The target here is an anti-sigma factor antagonist from an Acidobacteriota bacterium, a member of a family that helps control transcription by binding anti-sigma factors. The antibody faces a helical surface crowded with arginines (Arg81, Arg87, Arg88 and Arg110), whose long, mobile side chains carry positive charge but also offer flat faces to pack against. Between them lie small polar residues such as Thr84, Asn112 and Thr113, and greasy ones such as Ala80, Leu83 and Leu114. A binder must therefore satisfy charge, hydrogen bonding and hydrophobic contact within a small area. Every structure and every verdict on binding below was computed; nothing was measured.

Target sequence: MARRHTRLTPKLRGNSVPLSLTACAVGSVTIIRCSGRIVTGAEADGLRRHVSTLLPDCRDIVLHLGSVAFIDSTGMGTLARLLTSARRCGGDVKLCNVTGEILKVLHITRLNTLFQIHESEEAAVSSFSQGMPGRRVARV

The starting antibody, heavy-chain then light-chain variable domain: VH: DVQLQESGPGLVKPSQSLSLTCSVTGYSLTSNAFWSWIRQFPGNKLEWMGYIDFDGYTDFNPSLKSRFSITRDTSKNQFFLKLNSVTTEDTATYYCTRALQGRGPADFWGQGTSVTVSS VL: DIQLTQTTSSLSASLGDRVTISCRASQDVLLFLNWYQQKPDGTVKLLIYYSDRLHSGVPSRFTASGSGRDYSLAISNLEQEDIATYFCQQILFSPDTFGGGTKLEIK

Predicted structure:
Amino acid sequence: MARRHTRLTPKLRGNSVPLSLTACAVGSVTIIRCSGRIVTGAEADGLRRHVSTLLPDCRDIVLHLGSVAFIDSTGMGTLARLLTSARRCGGDVKLCNVTGEILKVLHITRLNTLFQIHESEEAAVSSFSQGMPGRRVARV
Amino acid sequence: DVQLQESGPGLVKPSQSLSLTCSVTGYSLTSNAFWSWIRQFPGNKLEWMGYIDFDGYTDFNPSLKSRFSITRDTSKNQFFLKLNSVTTEDTATYYCTRALQGRGPADFWGQGTSVTVSS
Amino acid sequence: DIQLTQTTSSLSASLGDRVTISCRASQDVLLFLNWYQQKPDGTVKLLIYYSDRLHSGVPSRFTASGSGRDYSLAISNLEQEDIATYFCQQILFSPDTFGGGTKLEIK
């Protein structure tokens, strides 16, 4: 809460803050917490570049979208490109904390059917430990 | 080994409902996977019909949505298609499939079951 | 819906040959393109996913490439077991769509 207590700043507190990314790791999973807007320009490019520095080594990725206010068509295409990039490396990009407006956009474009979408970071992270094929135990 | 097997009637009369079963062994329907129905018409055209995922959420091809549904019975590890008001245009080979990441790619297919719609 | 065009509906080749099968999408599918093999008995197997990733258990003589709208599957050193129909599939835009198939025969 960097010295901000919703003082005089009107509308959205951040004066339309473009996009802020913070990352952390839980085991082999990288969590990227996105805040602001994922739109055409430096915002979408910045997200793409950040993820590209992680691949192929850090290929199990969670995008926390809970503080994302808006995504345009370029932002949606960027999410799709990130998904193929990670999956082609044998990993995945999973989403968590998707808010109502962002979820509506995912449904309208039907991109929600390509991603695993989880309610929380913890659920998204734990989903990576459920291996591909063979015997599945009751963890899911 | 994951295996999928379609079963159901091979002949259905026009205006009736088509019901098919996909029996799955070697993998739980509630594990992280998406379970689809795909059909192949005479002449080889393939059409994705829809899926049910590990949480029971469904999504369908818009061309079929009003006539088509997918359900499941997790205790028997089976999922089902129902297609209402069939016509001869629904004559096809029906496949069930698994995908681990969304709608596809489909990494396991059943062997297919032929369904003919005629009087 | 996204149309996938496999312009060659059938092709004939000899054992040991190399063949290439093309698939063109009506718009950019962002590498969300898969290839399947359907044997004459109707069995279907995944060969390639996400443009050029080889599925587990598929022989290395199968390769693929492509981006944007244009994708291809290549089969080297053709064997009798390669008699099949080959389909491309895009999965970016719902509903998923398939190419019309390319039937491979070996003479």

Residues are numbered sequentially along each chain as shown, not by an antibody numbering scheme. In the starting model, light-chain Tyr50 and Asp52 engaged target Arg87 and Arg88, light-chain Phe32 covered Leu83 and its neighbors, and heavy-chain Arg103 reached Thr113. Each variant was compared with the best design up to that point, the parent.

The first mutation was heavy-chain arginine 103 to glutamate, in CDR-H3. Taken on its own, it appears to disfavor binding. In the parent, Arg103 hydrogen-bonded to target Thr113 and packed against Thr113 and Leu114. Glu103 instead lay against Gly134 as the modelled pose shifted, and light-chain Tyr50 lost its backbone hydrogen bond to Arg88. Losing the Thr113 and Leu114 contacts may explain the decline. The starting antibody remained the parent.

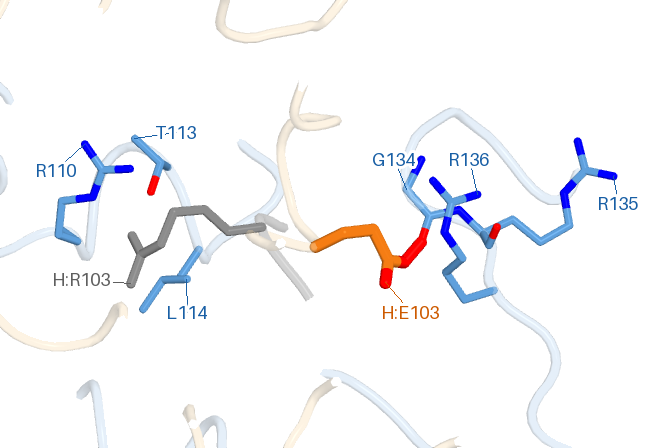
Heavy-chain arginine 103 to glutamate, with the old side chain in gray, the new one in orange and target residues, including Thr113, Leu114 and Gly134, in blue. Dashes in these pictures mark polar contacts in a single prediction; the text counts only contacts that most of the models share.

The next variant changed heavy-chain leucine 100 to isoleucine, also in CDR-H3. The interface with the target after this mutation is plausibly more stable, and the variant became the parent. Neither side chain made a steady target contact. Elsewhere, heavy-chain Phe34 began to pack on Thr113, while light-chain Ser94 lost its hydrogen bond to Arg110. The swap merely rearranges a similar greasy side chain, and the contacts do not clearly explain the gain.

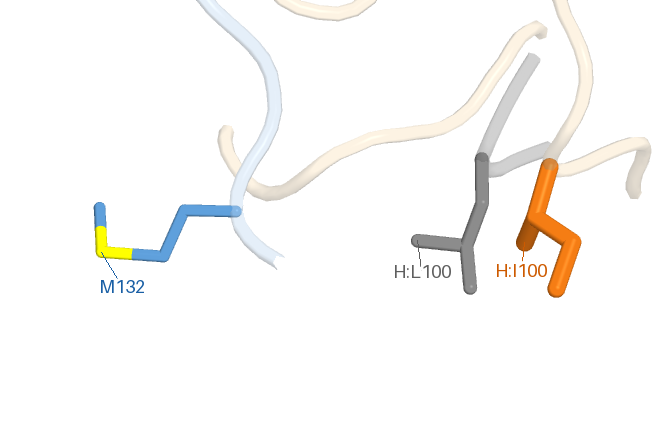
Heavy-chain leucine 100 to isoleucine, shown with target Met132.

Two mutations then came together: heavy-chain tyrosine 57 to phenylalanine in CDR-H2, and light-chain aspartate 96 to valine in CDR-L3. The pair is probably much looser than the parent, which was kept. Tyr57 had packed on target Arg139, while Asp96 had made no steady contact. The model could not place the variant reliably on the target, so its new contacts are unknown. Nothing in the old ones accounts for so large a loss, and neither mutation can be blamed alone.

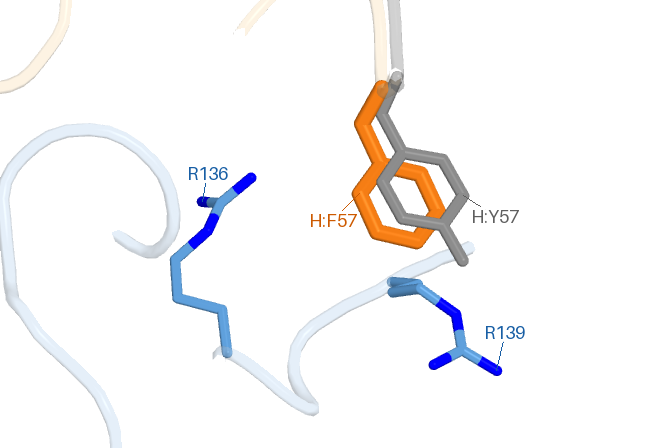
Heavy-chain tyrosine 57 to phenylalanine, with the variant laid onto the earlier design's pose near target Arg136 and Arg139.

A triple variant combined three light-chain mutations: leucine 31 to glutamate in CDR-L1, tyrosine 50 to phenylalanine in CDR-L2, and aspartate 96 to valine. It is predicted to lose a great deal of affinity, and the parent stayed. Leu31 had packed on Arg88; Tyr50 had packed on Arg87 and Arg88, with a hydrogen bond to Arg87 and a backbone hydrogen bond to Arg88. Phenylalanine cannot replace the hydroxyl's hydrogen bonding, yet an acid near Arg88 should be welcome. With no trustworthy docked position for the variant, the cause stays open.

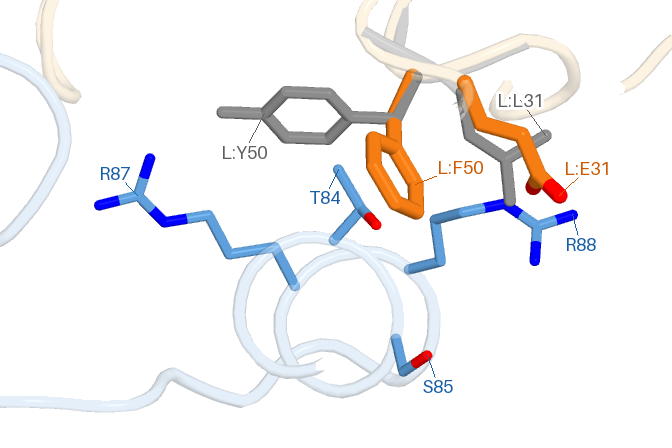
Light-chain tyrosine 50 to phenylalanine and leucine 31 to glutamate, with the variant laid onto the earlier design's pose near target Thr84, Arg87 and Arg88.

The following variant paired heavy-chain glutamine 101 to leucine, in CDR-H3, with light-chain tyrosine 50 to alanine. Taken together, these mutations appear to disfavor binding, so the parent was unchanged. Leu101 kept both the packing on Arg87 and the backbone hydrogen bond to it. Ala50 kept only some packing on Arg87, giving up the hydrogen bonds and the contact with Arg88. Light-chain Ile91 gained packing on Leu114. The small alanine probably covers the arginines poorly, though the pair was never separated.

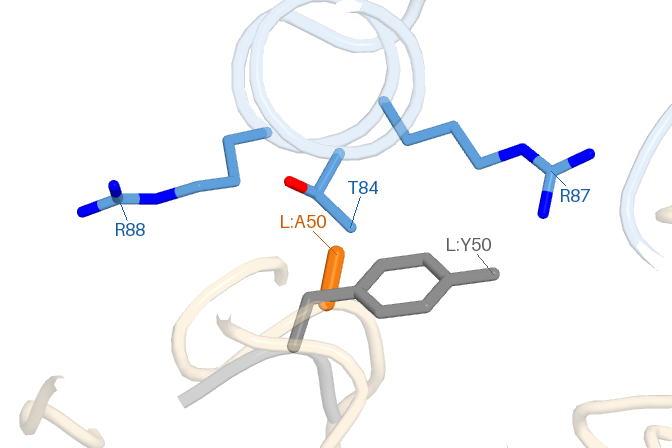
Light-chain tyrosine 50 to alanine, shown with target Thr84, Arg87 and Arg88.

Another triple variant joined heavy-chain arginine 103 to glutamate with light-chain leucine 31 to glutamate and tyrosine 50 to phenylalanine. The interface with the target after these mutations is plausibly more stable, and this became the parent. The pose shifted. Glu103 sat loosely near Arg87, Thr113 and Arg135, without Arg103's hydrogen bonds. Glu31 formed a salt bridge with Arg88 and packed on Thr84; Phe50 packed on Thr84 and Arg87. Heavy-chain Tyr51 gained a hydrogen bond to Asn112 and Tyr57 packed on His107, while heavy-chain Asp59 lost its salt bridge with Arg110. Acidic side chains facing arginines may have helped, but only as part of this combination: Glu103 had done poorly alone, as had the two light-chain changes alongside Val96.

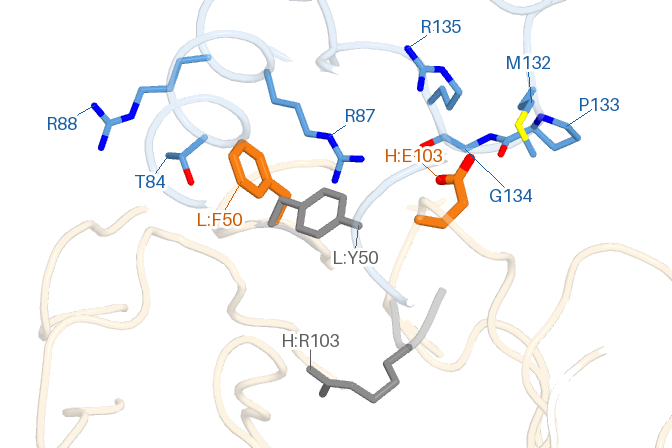
Heavy-chain arginine 103 to glutamate and light-chain tyrosine 50 to phenylalanine, with the old binder laid onto the new pose near target residues including Arg87, Arg88 and Arg135.

Heavy-chain tyrosine 57 to phenylalanine returned, this time with light-chain aspartate 52 to serine in CDR-L2. The pair is probably indistinguishable from the parent, which was retained. Phe57 packed on His107 just as Tyr57 had, and position 52 made no steady contact before or after, its early salt bridge with Arg88 being absent from this parent. Heavy-chain Asn32 gained packing on Arg135. At position 57, the aromatic ring seems to matter more than the hydroxyl, although two small opposing effects could also cancel.

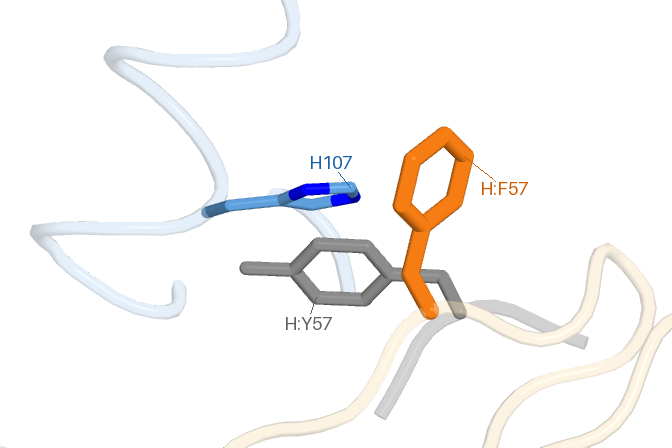
Heavy-chain tyrosine 57 to phenylalanine, shown with target His107.

Two light-chain mutations followed: glutamate 31 to aspartate and aspartate 96 to valine. This variant is predicted to gain affinity, and it became the parent. Asp31 preserved the salt bridge with Arg88 and the packing on Thr84. Val96 exchanged Asp96's salt bridge with Arg110 for packing on the same arginine, and light-chain Leu30 began to pack on Thr84. The shorter acid still supplies the needed charge, and valine may suit the nonpolar part of Arg110. Which change brought the improvement is unresolved.

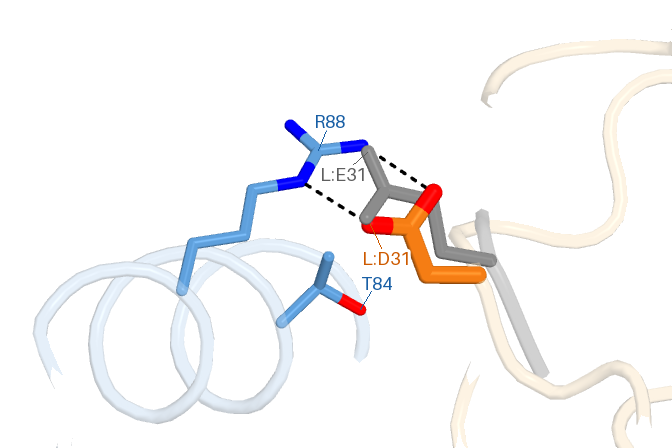
Light-chain glutamate 31 to aspartate, shown with target Thr84 and Arg88.

The next variant carried heavy-chain glutamate 103 to arginine, light-chain aspartate 31 to leucine and light-chain phenylalanine 50 to tyrosine, restoring the starting residue at each position. Taken together, these mutations appear to disfavor binding strongly, and the parent stood. Glu103 had only loose contacts, with Arg87 among them; Asp31 had its salt bridge with Arg88; Phe50 packed on Thr84, Arg87 and Arg88. No dependable pose emerged for the variant. Removing two negative charges from an arginine-rich site is a reasonable suspect, though the three changes cannot be ranked.

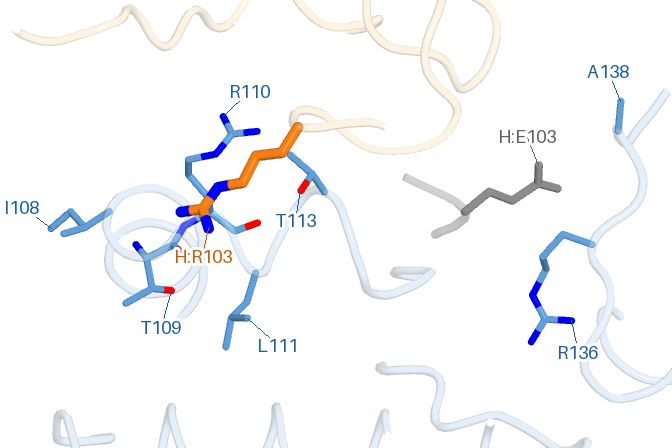
Heavy-chain glutamate 103 to arginine, with the variant laid onto the earlier design's pose near target residues including Arg110, Thr113 and Arg136.

Then came heavy-chain phenylalanine 34 to tryptophan in CDR-H1, light-chain tyrosine 49 to tryptophan in the framework, and light-chain serine 94 to methionine in CDR-L3. The interface with the target after these mutations is plausibly much less stable, so the parent was kept. Trp34 packed on Asn112 as well as Thr113, Met94 stayed on Arg110, and position 49 still lacked a steady contact. But the pose moved: heavy-chain Tyr51 lost its hydrogen bond to Asn112 and its packing on Thr113, and light-chain Leu30 left Thr84. The added bulk may have disturbed a close fit, without any one residue being identifiable as the cause.

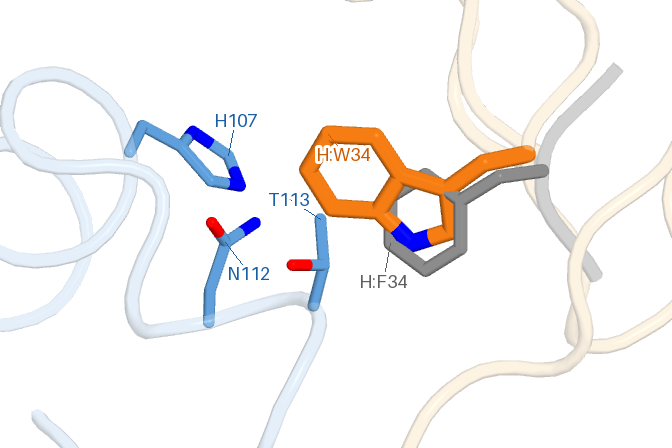
Heavy-chain phenylalanine 34 to tryptophan, shown with target His107, Asn112 and Thr113.

Another variant combined heavy-chain tyrosine 57 to lysine, heavy-chain glycine 104 to proline in CDR-H3, and light-chain aspartate 28 to alanine in CDR-L1. It is probably looser than the parent, which remained in place. Lys57 gave up the packing on His107 for a marginal approach to target Leu103. Gly104 and Asp28 had only brushed Thr113 and Arg81, and their replacements made no steady contact. Heavy-chain Tyr51 gained a hydrogen bond to His107, but light-chain Leu30 lost Thr84 and Phe50 lost Arg88. Lysine brings positive charge and no aromatic ring, a likely handicap here, but the other two changes may share the cost.

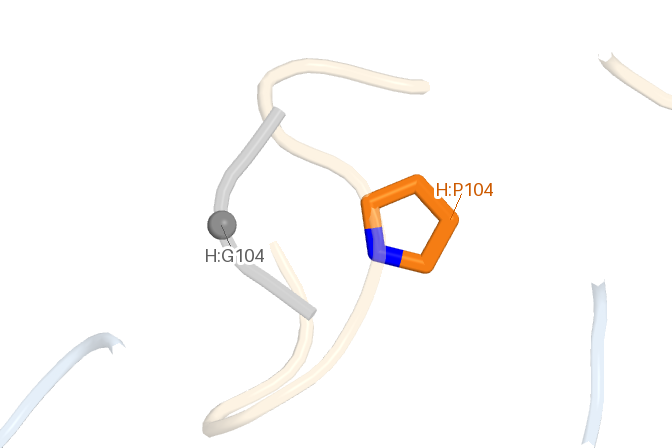
Heavy-chain glycine 104 to proline, with the old binder laid onto the new pose and no target residue close enough to be drawn.

Heavy-chain glycine 102 to alanine, in CDR-H3, was then paired with light-chain leucine 30 to lysine, in CDR-L1. The variant is predicted to lose much of its affinity, and the parent did not change. Gly102 had made backbone hydrogen bonds to Arg87 and Thr113. Leu30 had packed on Ala80, Arg81 and Thr84, with a backbone hydrogen bond to Thr84. The variant's placement was too uncertain to read. Lysine puts a positive charge beside Arg81, which could repel it, but the alanine's share is unknown.

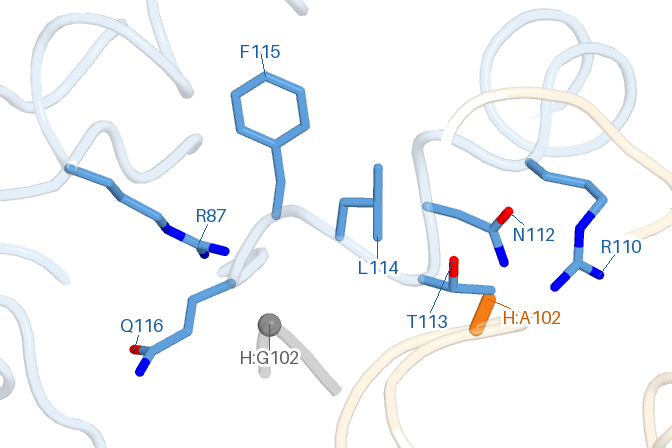
Heavy-chain glycine 102 to alanine, with the variant laid onto the earlier design's pose near target residues including Arg87 and Thr113.

The following pair was heavy-chain glutamate 103 to asparagine and light-chain phenylalanine 32 to leucine, the latter in CDR-L1. Together they appear to disfavor binding strongly, leaving the parent as it was. Phe32 had packed on target Leu83 and Leu114, while Glu103 had stayed at the fringe of Arg87 and Thr113. Again the prediction settled on no credible arrangement. Leucine offers a smaller surface than phenylalanine to those greasy neighbors, a possible but unisolated cause.

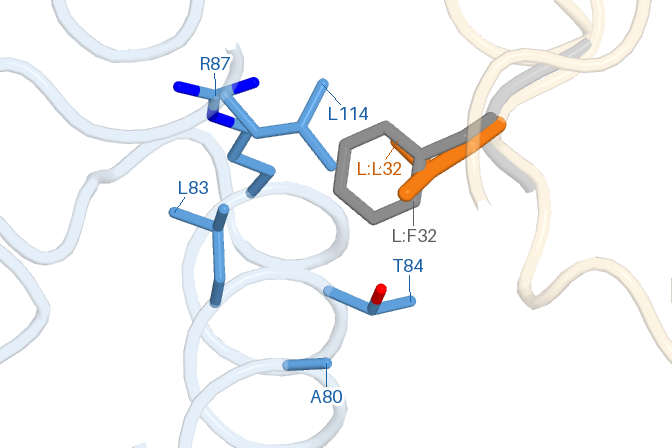
Light-chain phenylalanine 32 to leucine, with the variant laid onto the earlier design's pose near target residues including Leu83 and Leu114.

Heavy-chain glutamate 103 to leucine came with light-chain serine 94 to tryptophan. The interface with the target after these mutations is plausibly far less stable, and the parent was retained. Leu103 actually gained packing on Thr113 and a backbone-to-backbone hydrogen bond with it, and Trp94 still packed on Arg110. The pose shifted, however, and light-chain Leu30 lost Thr84. More contact at position 103 did not bring a better prediction; losing the negative charge near Arg87 may have counted against it.

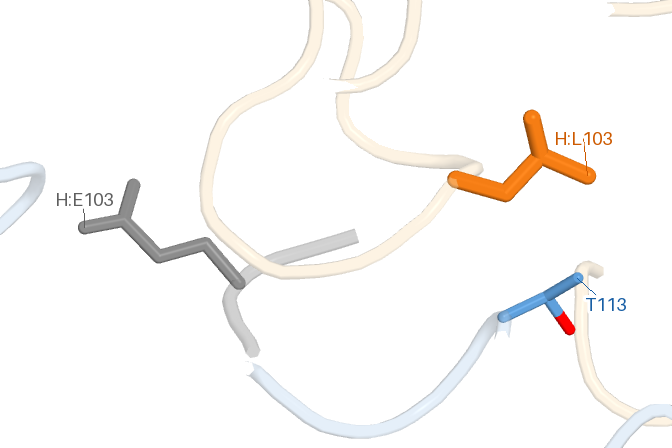
Heavy-chain glutamate 103 to leucine, with the old binder laid onto the new pose near target Thr113.

Three conservative mutations were then combined: heavy-chain phenylalanine 34 to tyrosine, light-chain isoleucine 91 to leucine and light-chain valine 96 to isoleucine, the last two in CDR-L3. The variant is probably looser than the parent, which was kept. Tyr34 held its packing on Thr113 and added hydrogen bonds to Asn112. Leu91 stayed on Leu114 and Ile96 on Arg110. Only light-chain Phe50's packing on Arg88 disappeared. These contacts do not adequately explain the decline.

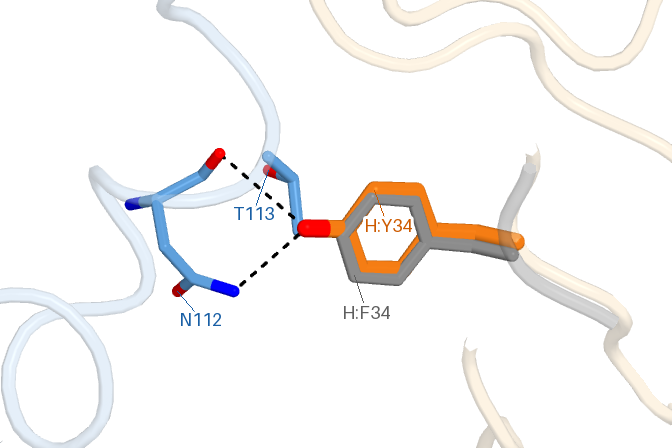
Heavy-chain phenylalanine 34 to tyrosine, shown with target Asn112 and Thr113.

Heavy-chain phenylalanine 34 to leucine was paired with light-chain leucine 30 to isoleucine. This variant is predicted to lose affinity, so the parent was not replaced. Leu34 still packed on Thr113. Ile30 kept Ala80, Arg81 and its backbone hydrogen bond to Thr84, but no longer packed on Thr84. Light-chain Asp28 gained a salt bridge with Arg81, while Phe50 again lost Arg88. Leucine's lack of an aromatic ring may weaken position 34, but the effects of the two mutations are entangled.

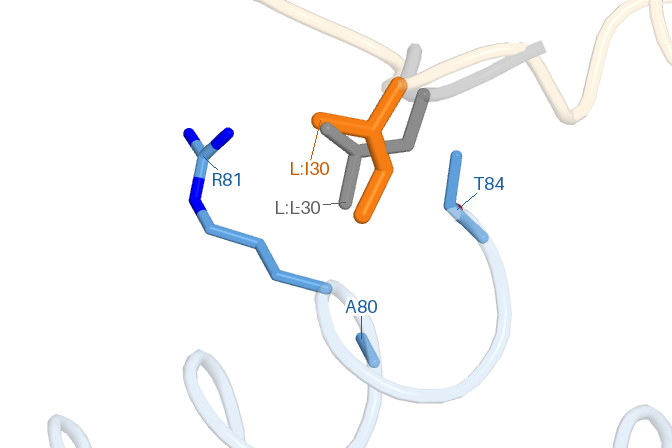
Light-chain leucine 30 to isoleucine, shown with target Ala80, Arg81 and Thr84.

The best design overall was therefore the variant that introduced light-chain Asp31 and Val96, which also carries heavy-chain Ile100 and Glu103 and light-chain Phe50. It is predicted to bind far better than the starting antibody.

Final design, heavy-chain then light-chain variable domain: VH: DVQLQESGPGLVKPSQSLSLTCSVTGYSLTSNAFWSWIRQFPGNKLEWMGYIDFDGYTDFNPSLKSRFSITRDTSKNQFFLKLNSVTTEDTATYYCTRAIQGEGPADFWGQGTSVTVSS VL: DIQLTQTTSSLSASLGDRVTISCRASQDVLDFLNWYQQKPDGTVKLLIYFSDRLHSGVPSRFTASGSGRDYSLAISNLEQEDIATYFCQQILFSPVTFGGGTKLEIK

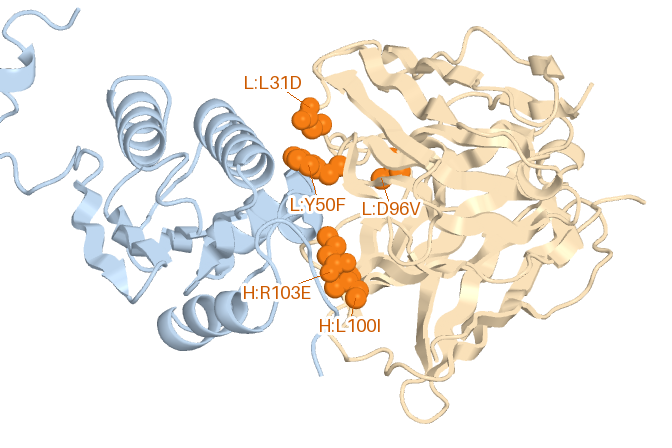
The whole final complex, with the target in pale blue, the binder in pale orange and the side chains that differ from the start as orange spheres.

What the predictions favor is an antibody that meets the arginines with well-placed acids and flat or greasy surfaces. Light-chain position 31 suits a short acid that can pair with Arg88, and position 50 an aromatic residue that covers Arg87 and Arg88; alanine there looked poor. Light-chain Leu30 and Phe32 supply hydrophobic contact to the neighboring helix, and their replacements all came in losing combinations. Val96 packs on Arg110, but its value depended on the rest of the design.

On the heavy chain, Phe34 is the safest choice against Thr113, since tryptophan, tyrosine and leucine all appeared in weaker variants. Position 57 wants an aromatic ring beside His107. Gly102 is best left alone while its backbone holds Arg87 and Thr113. Glu103 is favored only in the company of the light-chain changes; by itself, in the starting antibody, it looked harmful. Extra positive charge near the arginines and extra bulk at positions already fitting well are the things to avoid, though most of these warnings come from mutations made together and deserve testing one at a time.